Side-chain substitutions in a minibinder against an organic solvent tolerance-like protein

A site that mixes oily side chains, exposed backbone and charged groups poses a chemical problem: a binder has to cover the nonpolar surface without leaving polar groups cut off from both water and partners. The target here, an organic solvent tolerance-like N-terminal domain-containing protein from Alphaproteobacteria, presented such a site on its strands and neighbouring loops.

Target sequence: MKSAPLIAALLFTASATPLLAQTSALKGLDTSAPIDVDASRIEILDADNQAVFSGAVVIRQGQMTLNADTVRVLYTRSAGNDLAMKRLDARGNVKMVSPSERATANTGIYDVNAKIITMVGNVALDRGGNRLKGERLVLNLVTGQTSFDGRGGGTAATPGTTPGRVSGRFIVPPRATKTQ

The starting design, a helical minibinder of 72 residues: SEKERIAEIQLSQHYFALFYSMYQGASEEDIEKLKYYLREFKKALAKPDFDLEELKEIYNKNEKLFEEIKSK

The two are predicted to dock like this:
């Protein structure tokens, strides 16, 4: 039933679809760069390998900013007390911002080792003026590729649930798109 | 209350100092000292009518150690 997006893409086919093929501005983010955290509260859980930040949490790494109500950091300690952040689990009013992109969701996971960001639940992505909505966003920081679908919408799916849906509104650019 | 609010802020700073120091690769000795101050702070805070001055003494020792760790 959504053949209109394909027709709309055909309506501007002379300029191709560079905006739809654009990679994330977070491609090549140095995941070894320092991570800055600002929050109202922190607690280290009994296992000593988790820290919970809460109260208007702001996390920055390179050009990426992540906002959330709560962020749980899973970390590892190697010999000699070297702590490495393994994964950041963000919950509540999650917002990810980079110079040309903004994404919001109910939850988000930053897997530092895999270099993948996953956002789930009422996901909205604004990239270059284009807006996409769905239930799950996966961003590969190595390739800059972004996938969007309607699966995993914040609640555990029951067997036999209908696949989710994705929708979007796209800006028809002027002739300047190839100057990037 | 204000007394409880101050204690909560100080407790969070203890946790932050420990997390930051582990992230920066502080020595095992320094980490154990930060853990000791955190345990002593939590013990003092758990008293039914806790004494804010007792908490402040532990907090100040922790902050001095944390500043030394950051300077390394």
């Amino acid at each position: 039933m959504k053949s209109a997006p394909l027709i709309a893409a055909l309506l501007f086919t002379a300029s191709a679809t560079p905006l739809l093929a654009q990679t994330s501005a977070l491609k090549g983010l140095d995941t070894s760069a320092p991570i800055d955290v600002d929050a109202s509260r922190i607690e280290i859980l009994d296992a000593d390998n988790q820290a919970v930040f809460s109260g208007a949490v702001v996390i920055r790494q390179g050009q990426m900013t992540l906002n959330a109500d709560t962020v749980r950091v899973l970390y590892t300690r190697s010999a000699g007390n070297d702590l490495a952040m393994k994964r950041l689990d963000a919950r509540g009013n999650v917002k990810m911002v980079s110079p040309s992109e903004r994404a919001t969701a109910n939850t988000g996971i930053y897997d530092v080792n895999a270099k993948i960001i996953t956002m789930v639940g009422n996901v909205a992505l604004d990239r270059g003026g284009n807006r996409l909505k769905g239930e799950r966003l996966v961003l590969n920081l190595v390739t800059g590729q972004t996938s969007f679908d309607g699966r995993g919408g914040g609640t555990a799916a029951t067997p036999g649930t209908t696949p989710g849906r994705v929708s979007g509104r796209f800006i028809v650019p002027p002739r300047a798109t190839k100057t990037q | 209350s204000e007394k409880e609010r101050i204690a909560e802020i100080q407790l969070s700073q203890h946790y932050f100092a420990l997390f930051y120091s582990m992230y920066q690769g502080a020595s095992e000795e320094d980490i154990e000292k930060l853990k000791y101050y955190l345990r002593e702070f939590k013990k003092a805070l758990a008293k039914p009518d806790f004494d804010l001055e007792e908490l402040k003494e532990i907090y100040n020792k922790n902050e001095k150690l944390f500043e030394e760790i950051k300077s390394k």

Every structure and every verdict on binding below came from computation, and none from measurement.

In the starting model, the binder's first helix laid Y15, L18, F19, M22 and Y23 against the site, while its second helix supplied polar contacts. Each variant was made from the working design, the best so far, and compared with it.

1. M22Q changed a first-helix methionine that lay against target Y75, R77 and L83 and shared a backbone hydrogen bond with that leucine. The variant ranked worse and was set aside. It could not be placed reliably on the target. Glutamine is about as long as methionine, so its polar amide was the likely difficulty.

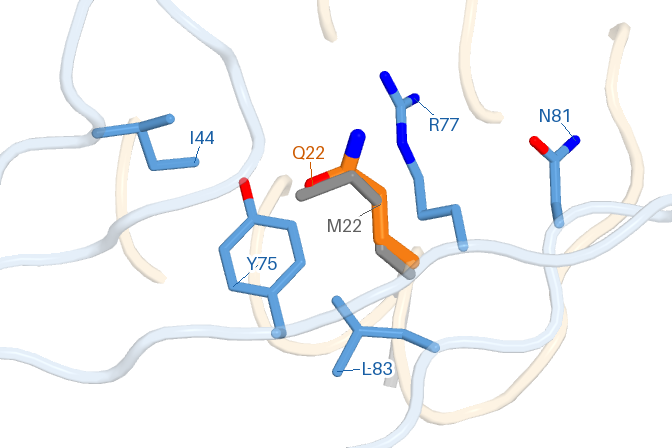
M22Q overlaid on the earlier design's pose near target Y75, R77 and L83, with the old side chain gray, the new one orange and target residues blue. Here and below, any dashes link polar atoms that lie close in one sampled model; the discussion ignores those that don't recur across predictions.

2. F19W enlarged a ring that sat among target I42, A51, F53, Y75, L83 and M85. The ranking was essentially unchanged, and the starting design stayed. Tryptophan additionally reached target I44 and V73, and binder M22 gained contact with target I44, but wider contact alone brought no clear predicted benefit.

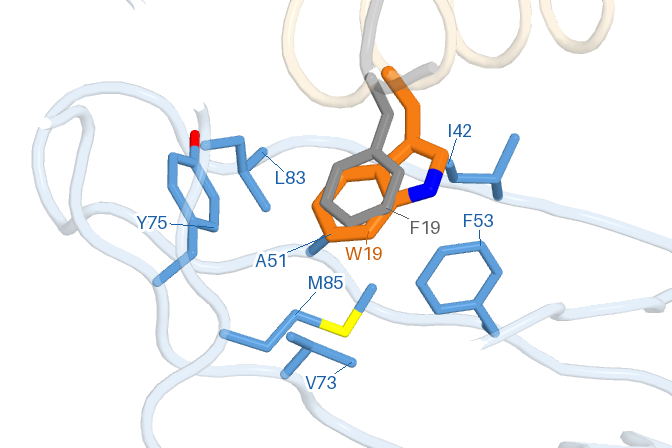
F19W among target I42, A51, F53, V73, Y75, L83 and M85.

3. S12N+F19W paired the same ring enlargement with a substitution at a first-helix serine that only grazed target R41 and I42. This variant ranked better and became the working design. N12 hydrogen-bonded to the backbone of target S40 and I42, while W19 packed as in variant 2. The longer amide side chain probably reached backbone groups that serine could not. Since tryptophan alone had been neutral, the gain needed N12, either by itself or in concert with W19.

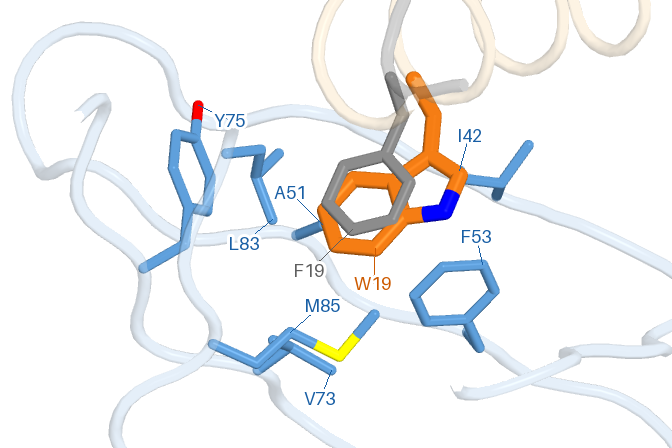
F19W, one of the paired substitutions, with target I42, F53, V73, Y75 and M85.

4. F16K replaced a first-helix phenylalanine that made only glancing contact with target I42. The modelled interaction got stronger, and K16 was carried forward. Lysine rested against target I42 without forming a salt bridge. Its hydrocarbon stem may have covered the isoleucine while its charged tip stayed in water.

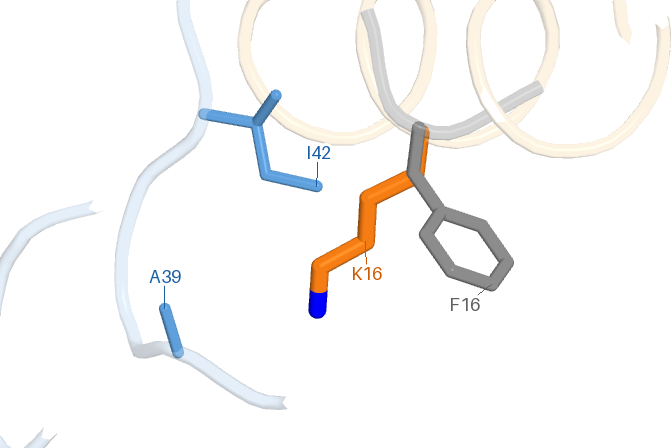
F16K beside target A39 and I42.

5. Q10M+W19F altered a first-helix glutamine with no lasting target contact and shrank the tryptophan lying on target I44, A51, F53, V73, Y75, L83 and M85. The pair ranked far lower and was dropped. M10 made no lasting contact either. F19 touched target I42 but lost target V73, and binder M22 lost target I44. The smaller ring was the likelier cause, though this pair could not establish that.

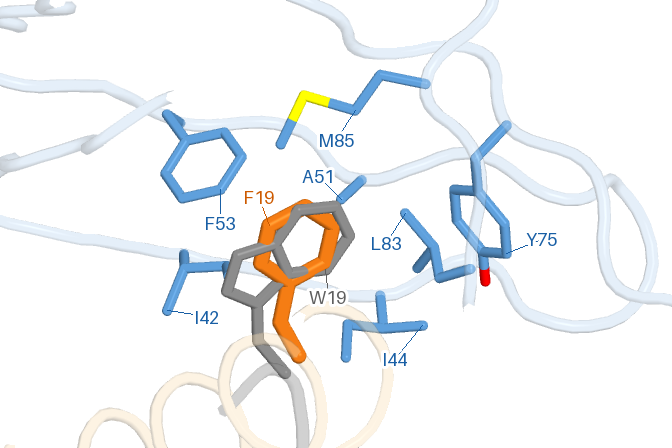
W19F amid target I42, I44, F53, Y75 and M85.

6. M22I put a branched side chain in place of the methionine, which now touched target I44, R77 and L83. It was expected to reduce affinity sharply, so M22 stayed. No dependable binding arrangement emerged. Isoleucine is also nonpolar, which suggests that the position needed methionine's reach and flexibility as well as its oiliness.

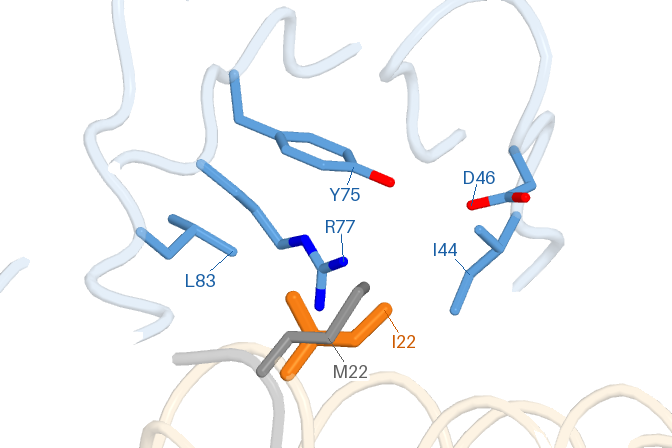
M22I near target I44, Y75, R77 and L83.

7. W19F, this time alone, replaced the tryptophan in the hydrophobic patch around target F53, Y75 and M85. The variant underperformed badly in silico and was discarded. Phenylalanine again traded target V73 for I42, a small shift that hardly explained so large a loss. A choice of ring that had been neutral in the starting design mattered once N12 and K16 were present, perhaps because they changed how the helix was seated.

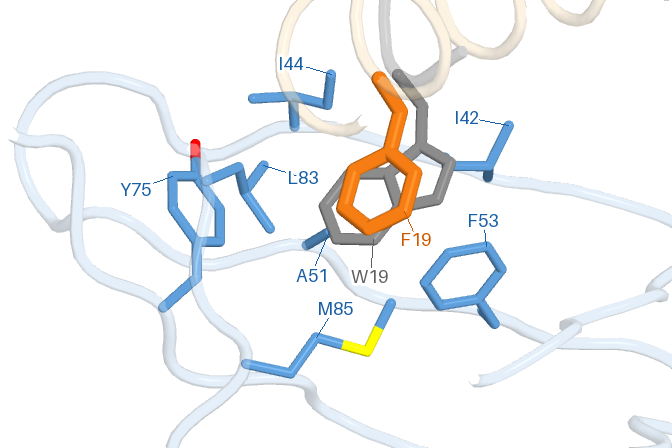
W19F with target I42, I44, A51, F53, Y75, L83 and M85.

8. K16T+E28T replaced the lysine resting on target I42 and a second-helix glutamate that formed a salt bridge with target R77 and touched target A79. The result ranked lower, and neither substitution was kept. T16 only brushed target I42, and T28 hydrogen-bonded to target N81 instead. Reduced packing, the missing charge pair or both could have been responsible.

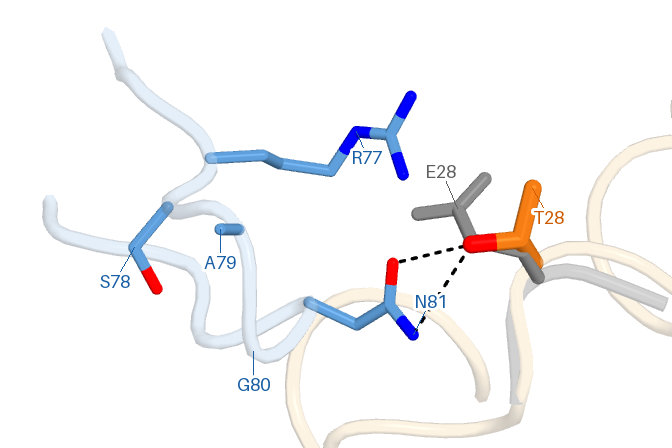
E28T beside target R77, A79 and N81.

9. N12K+Y15F changed the asparagine bonded to the backbone of target S40 and I42, and removed the hydroxyl from a tyrosine lying along target I42, E43 and I44. This combination ranked far worse and was abandoned. Its position on the target was uncertain. Lysine cannot both donate and accept hydrogen bonds as an amide does, a plausible cause, but the hydroxyl's role was not tested separately.

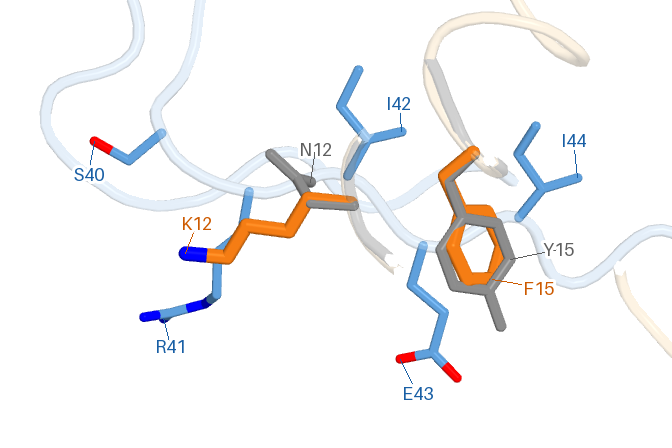
N12K+Y15F overlaid on the earlier design's pose along target S40 to I44.

10. W19F+M22K shrank the ring in the hydrophobic patch and gave a charge to the position touching target I44, R77 and L83. The modelled interaction became much weaker, leaving the working design unchanged. No trustworthy complex was predicted. W19F had already been costly alone, and a lysine near nonpolar residues and an arginine may have added to the cost.

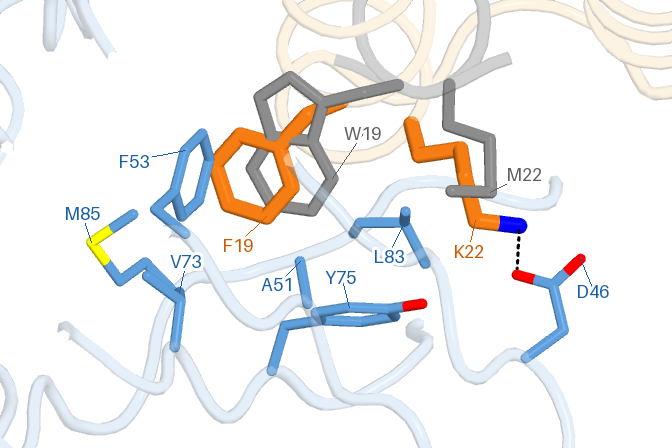
W19F+M22K among target D46, F53, Y75, L83 and M85.

11. N12H+M22S exchanged the amide that bonded to target S40 and I42 for a ring, and shortened the side chain reaching target I44, R77 and L83. The variant ranked much lower and was not retained. The model left its placement unresolved. Serine probably could not fill methionine's space, and histidine may have fitted the backbone poorly, but their effects could not be separated.

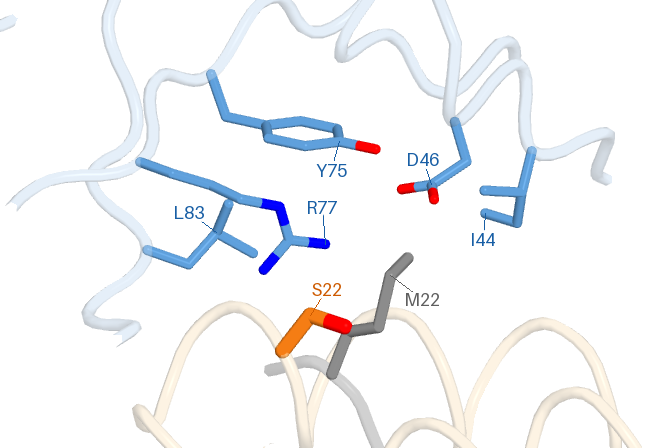
M22S near target I44, Y75, R77 and L83.

12. L18G+G25P removed a first-helix leucine that leaned on target I44 and replaced a loop glycine that skimmed target D82. Together they were expected to reduce affinity greatly, and both were dropped. There was no reliable complex to inspect. Glycine offers little packing and tends to destabilize helices, while proline restricts a loop's shape, so either might have disturbed the binder's fold.

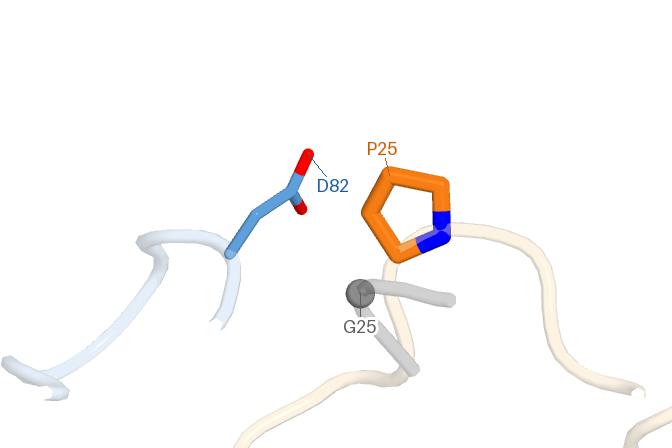
G25P overlaid on the earlier design's pose beside target D82.

13. Y15I+I31W replaced the tyrosine along target I42, E43 and I44 and enlarged a second-helix isoleucine that scarcely reached target R77. This variant underperformed by a wide margin in silico and went no further. Its docking was too uncertain to interpret. Loss of the flat ring over the strand was one possible reason, and added bulk at binder position 31 was another.

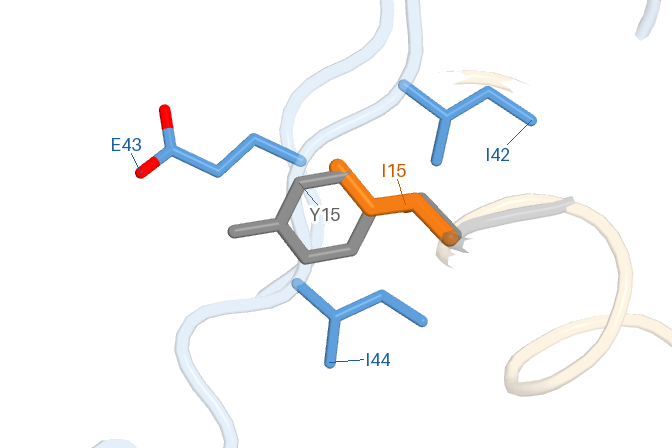
Y15I overlaid on the earlier design's pose along target I42, E43 and I44.

14. Y15N+I31W put a small amide in place of that strand-covering tyrosine, again with tryptophan replacing the isoleucine near target R77. It ranked far worse, and the working design stood. N15 touched target I42 and I44 and hydrogen-bonded to the latter's backbone, but lost target E43. W31 lay against target R77. The new contacts apparently could not offset the loss of the aromatic ring, or W31 carried a cost of its own.

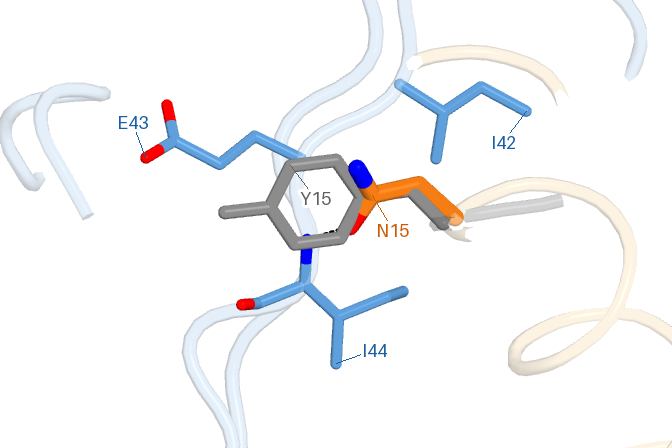
Y15N beside target I42, E43 and I44.

15. L18A+E28R trimmed the leucine on target I44 and reversed the charge of the glutamate paired with target R77. The modelled interaction weakened greatly, so neither was adopted. A18 hardly reached target I44, binder W19 lost that contact too, and R28 lay against target N81 with no salt bridge. Uncovering the isoleucine and breaking the charge pair were both plausible causes.

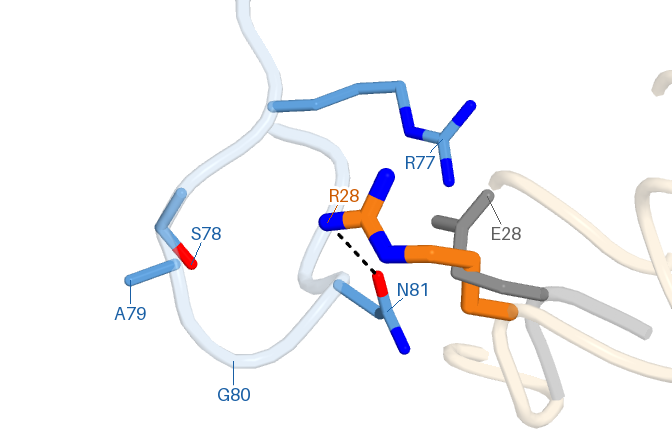
E28R near target R77, A79 and N81.

16. Y23R+N62L replaced a tyrosine that hydrogen-bonded to the backbone of target I35 and lay on target L83 and M85, along with a third-helix asparagine that had no lasting target contact. The pair outperformed the working design in silico and took its place. R23 preserved the tyrosine's contacts and added a salt bridge with target D36, although binder W19 lost target V73. L62 formed no stable contact. The new charge pair was the likeliest explanation, but neither substitution was tested alone.

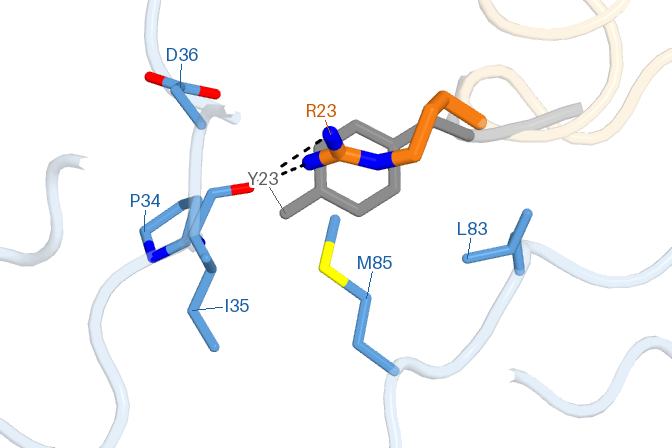
Y23R with target I35, D36, L83 and M85.

17. N12H+W19V changed the asparagine bonded to target S40 and I42 and the tryptophan spanning target I44, A51, F53, Y75, L83 and M85. The variant ranked far lower and was set aside. No convincing placement was found. Valine was probably too small for a patch where even phenylalanine had fallen short in variant 7, and histidine may have compounded the loss.

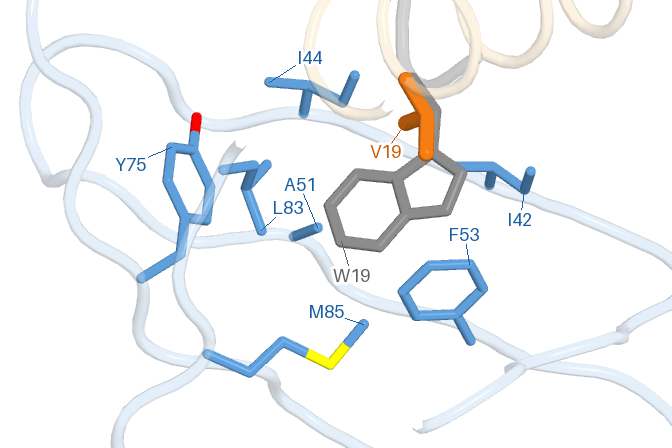
W19V overlaid on the earlier design's pose among target I44, F53, Y75, L83 and M85.

18. N12E put a longer, charged side chain in place of the amide bonded to the backbone of target S40 and I42. It was expected to reduce affinity, and N12 was retained. E12 kept the bond to target I42 and touched target R41, but lost the bond to target S40. Elsewhere, binder W19 gained target I42, the backbone of binder A26 bonded to target R77, and binder K35 no longer sat near that arginine's like charge. These changes did not compensate, probably because a carboxylate can only accept hydrogen bonds, whereas an amide can also donate them.

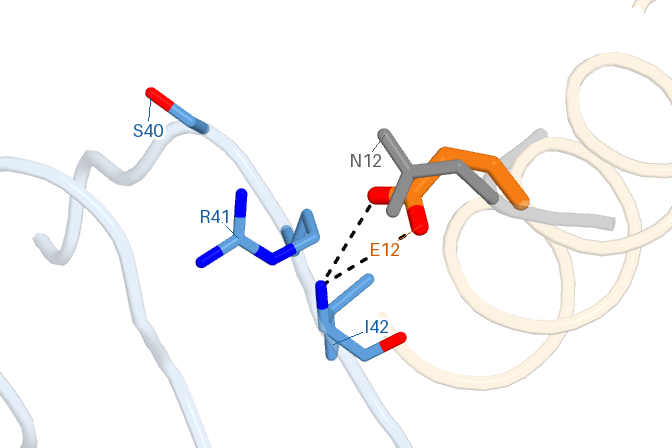
N12E beside target S40, R41 and I42.

The best design overall was variant 16, carrying S12N+F16K+F19W+Y23R+N62L. It ranked far better than the starting design, and its interface was predicted with confidence.

Final sequence: SEKERIAEIQLNQHYKALWYSMRQGASEEDIEKLKYYLREFKKALAKPDFDLEELKEIYNKLEKLFEEIKSK

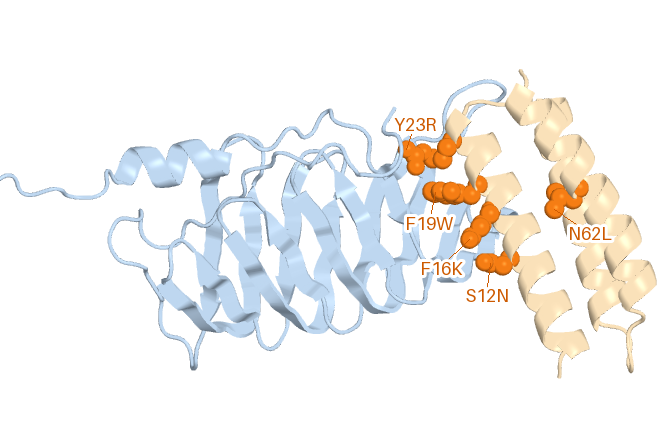
The whole final complex, with the target pale blue, the binder pale orange and the side chains that differ from the start as orange spheres.

The predictions favored a first helix that combined broad nonpolar packing with hydrogen bonds to the target's backbone. At its centre, they preferred tryptophan at binder position 19, over target F53, Y75 and M85, once N12 and K16 were present. Beside it they preferred a flexible, nonpolar methionine at 22 to glutamine or isoleucine. Asparagine at 12 suited the backbone of target S40 and I42. Binder Y15 and L18 covered target I44 and appeared worth keeping, though they were changed only in pairs.

At the rim, the predictions favored lysine over phenylalanine at binder position 16. With less certainty, they favored arginine at 23 facing target D36 and glutamate at 28 facing target R77. They disfavored variants that shrank the central side chains, put polarity or branching at 22, or gave up the amide at 12, even when new contacts appeared elsewhere.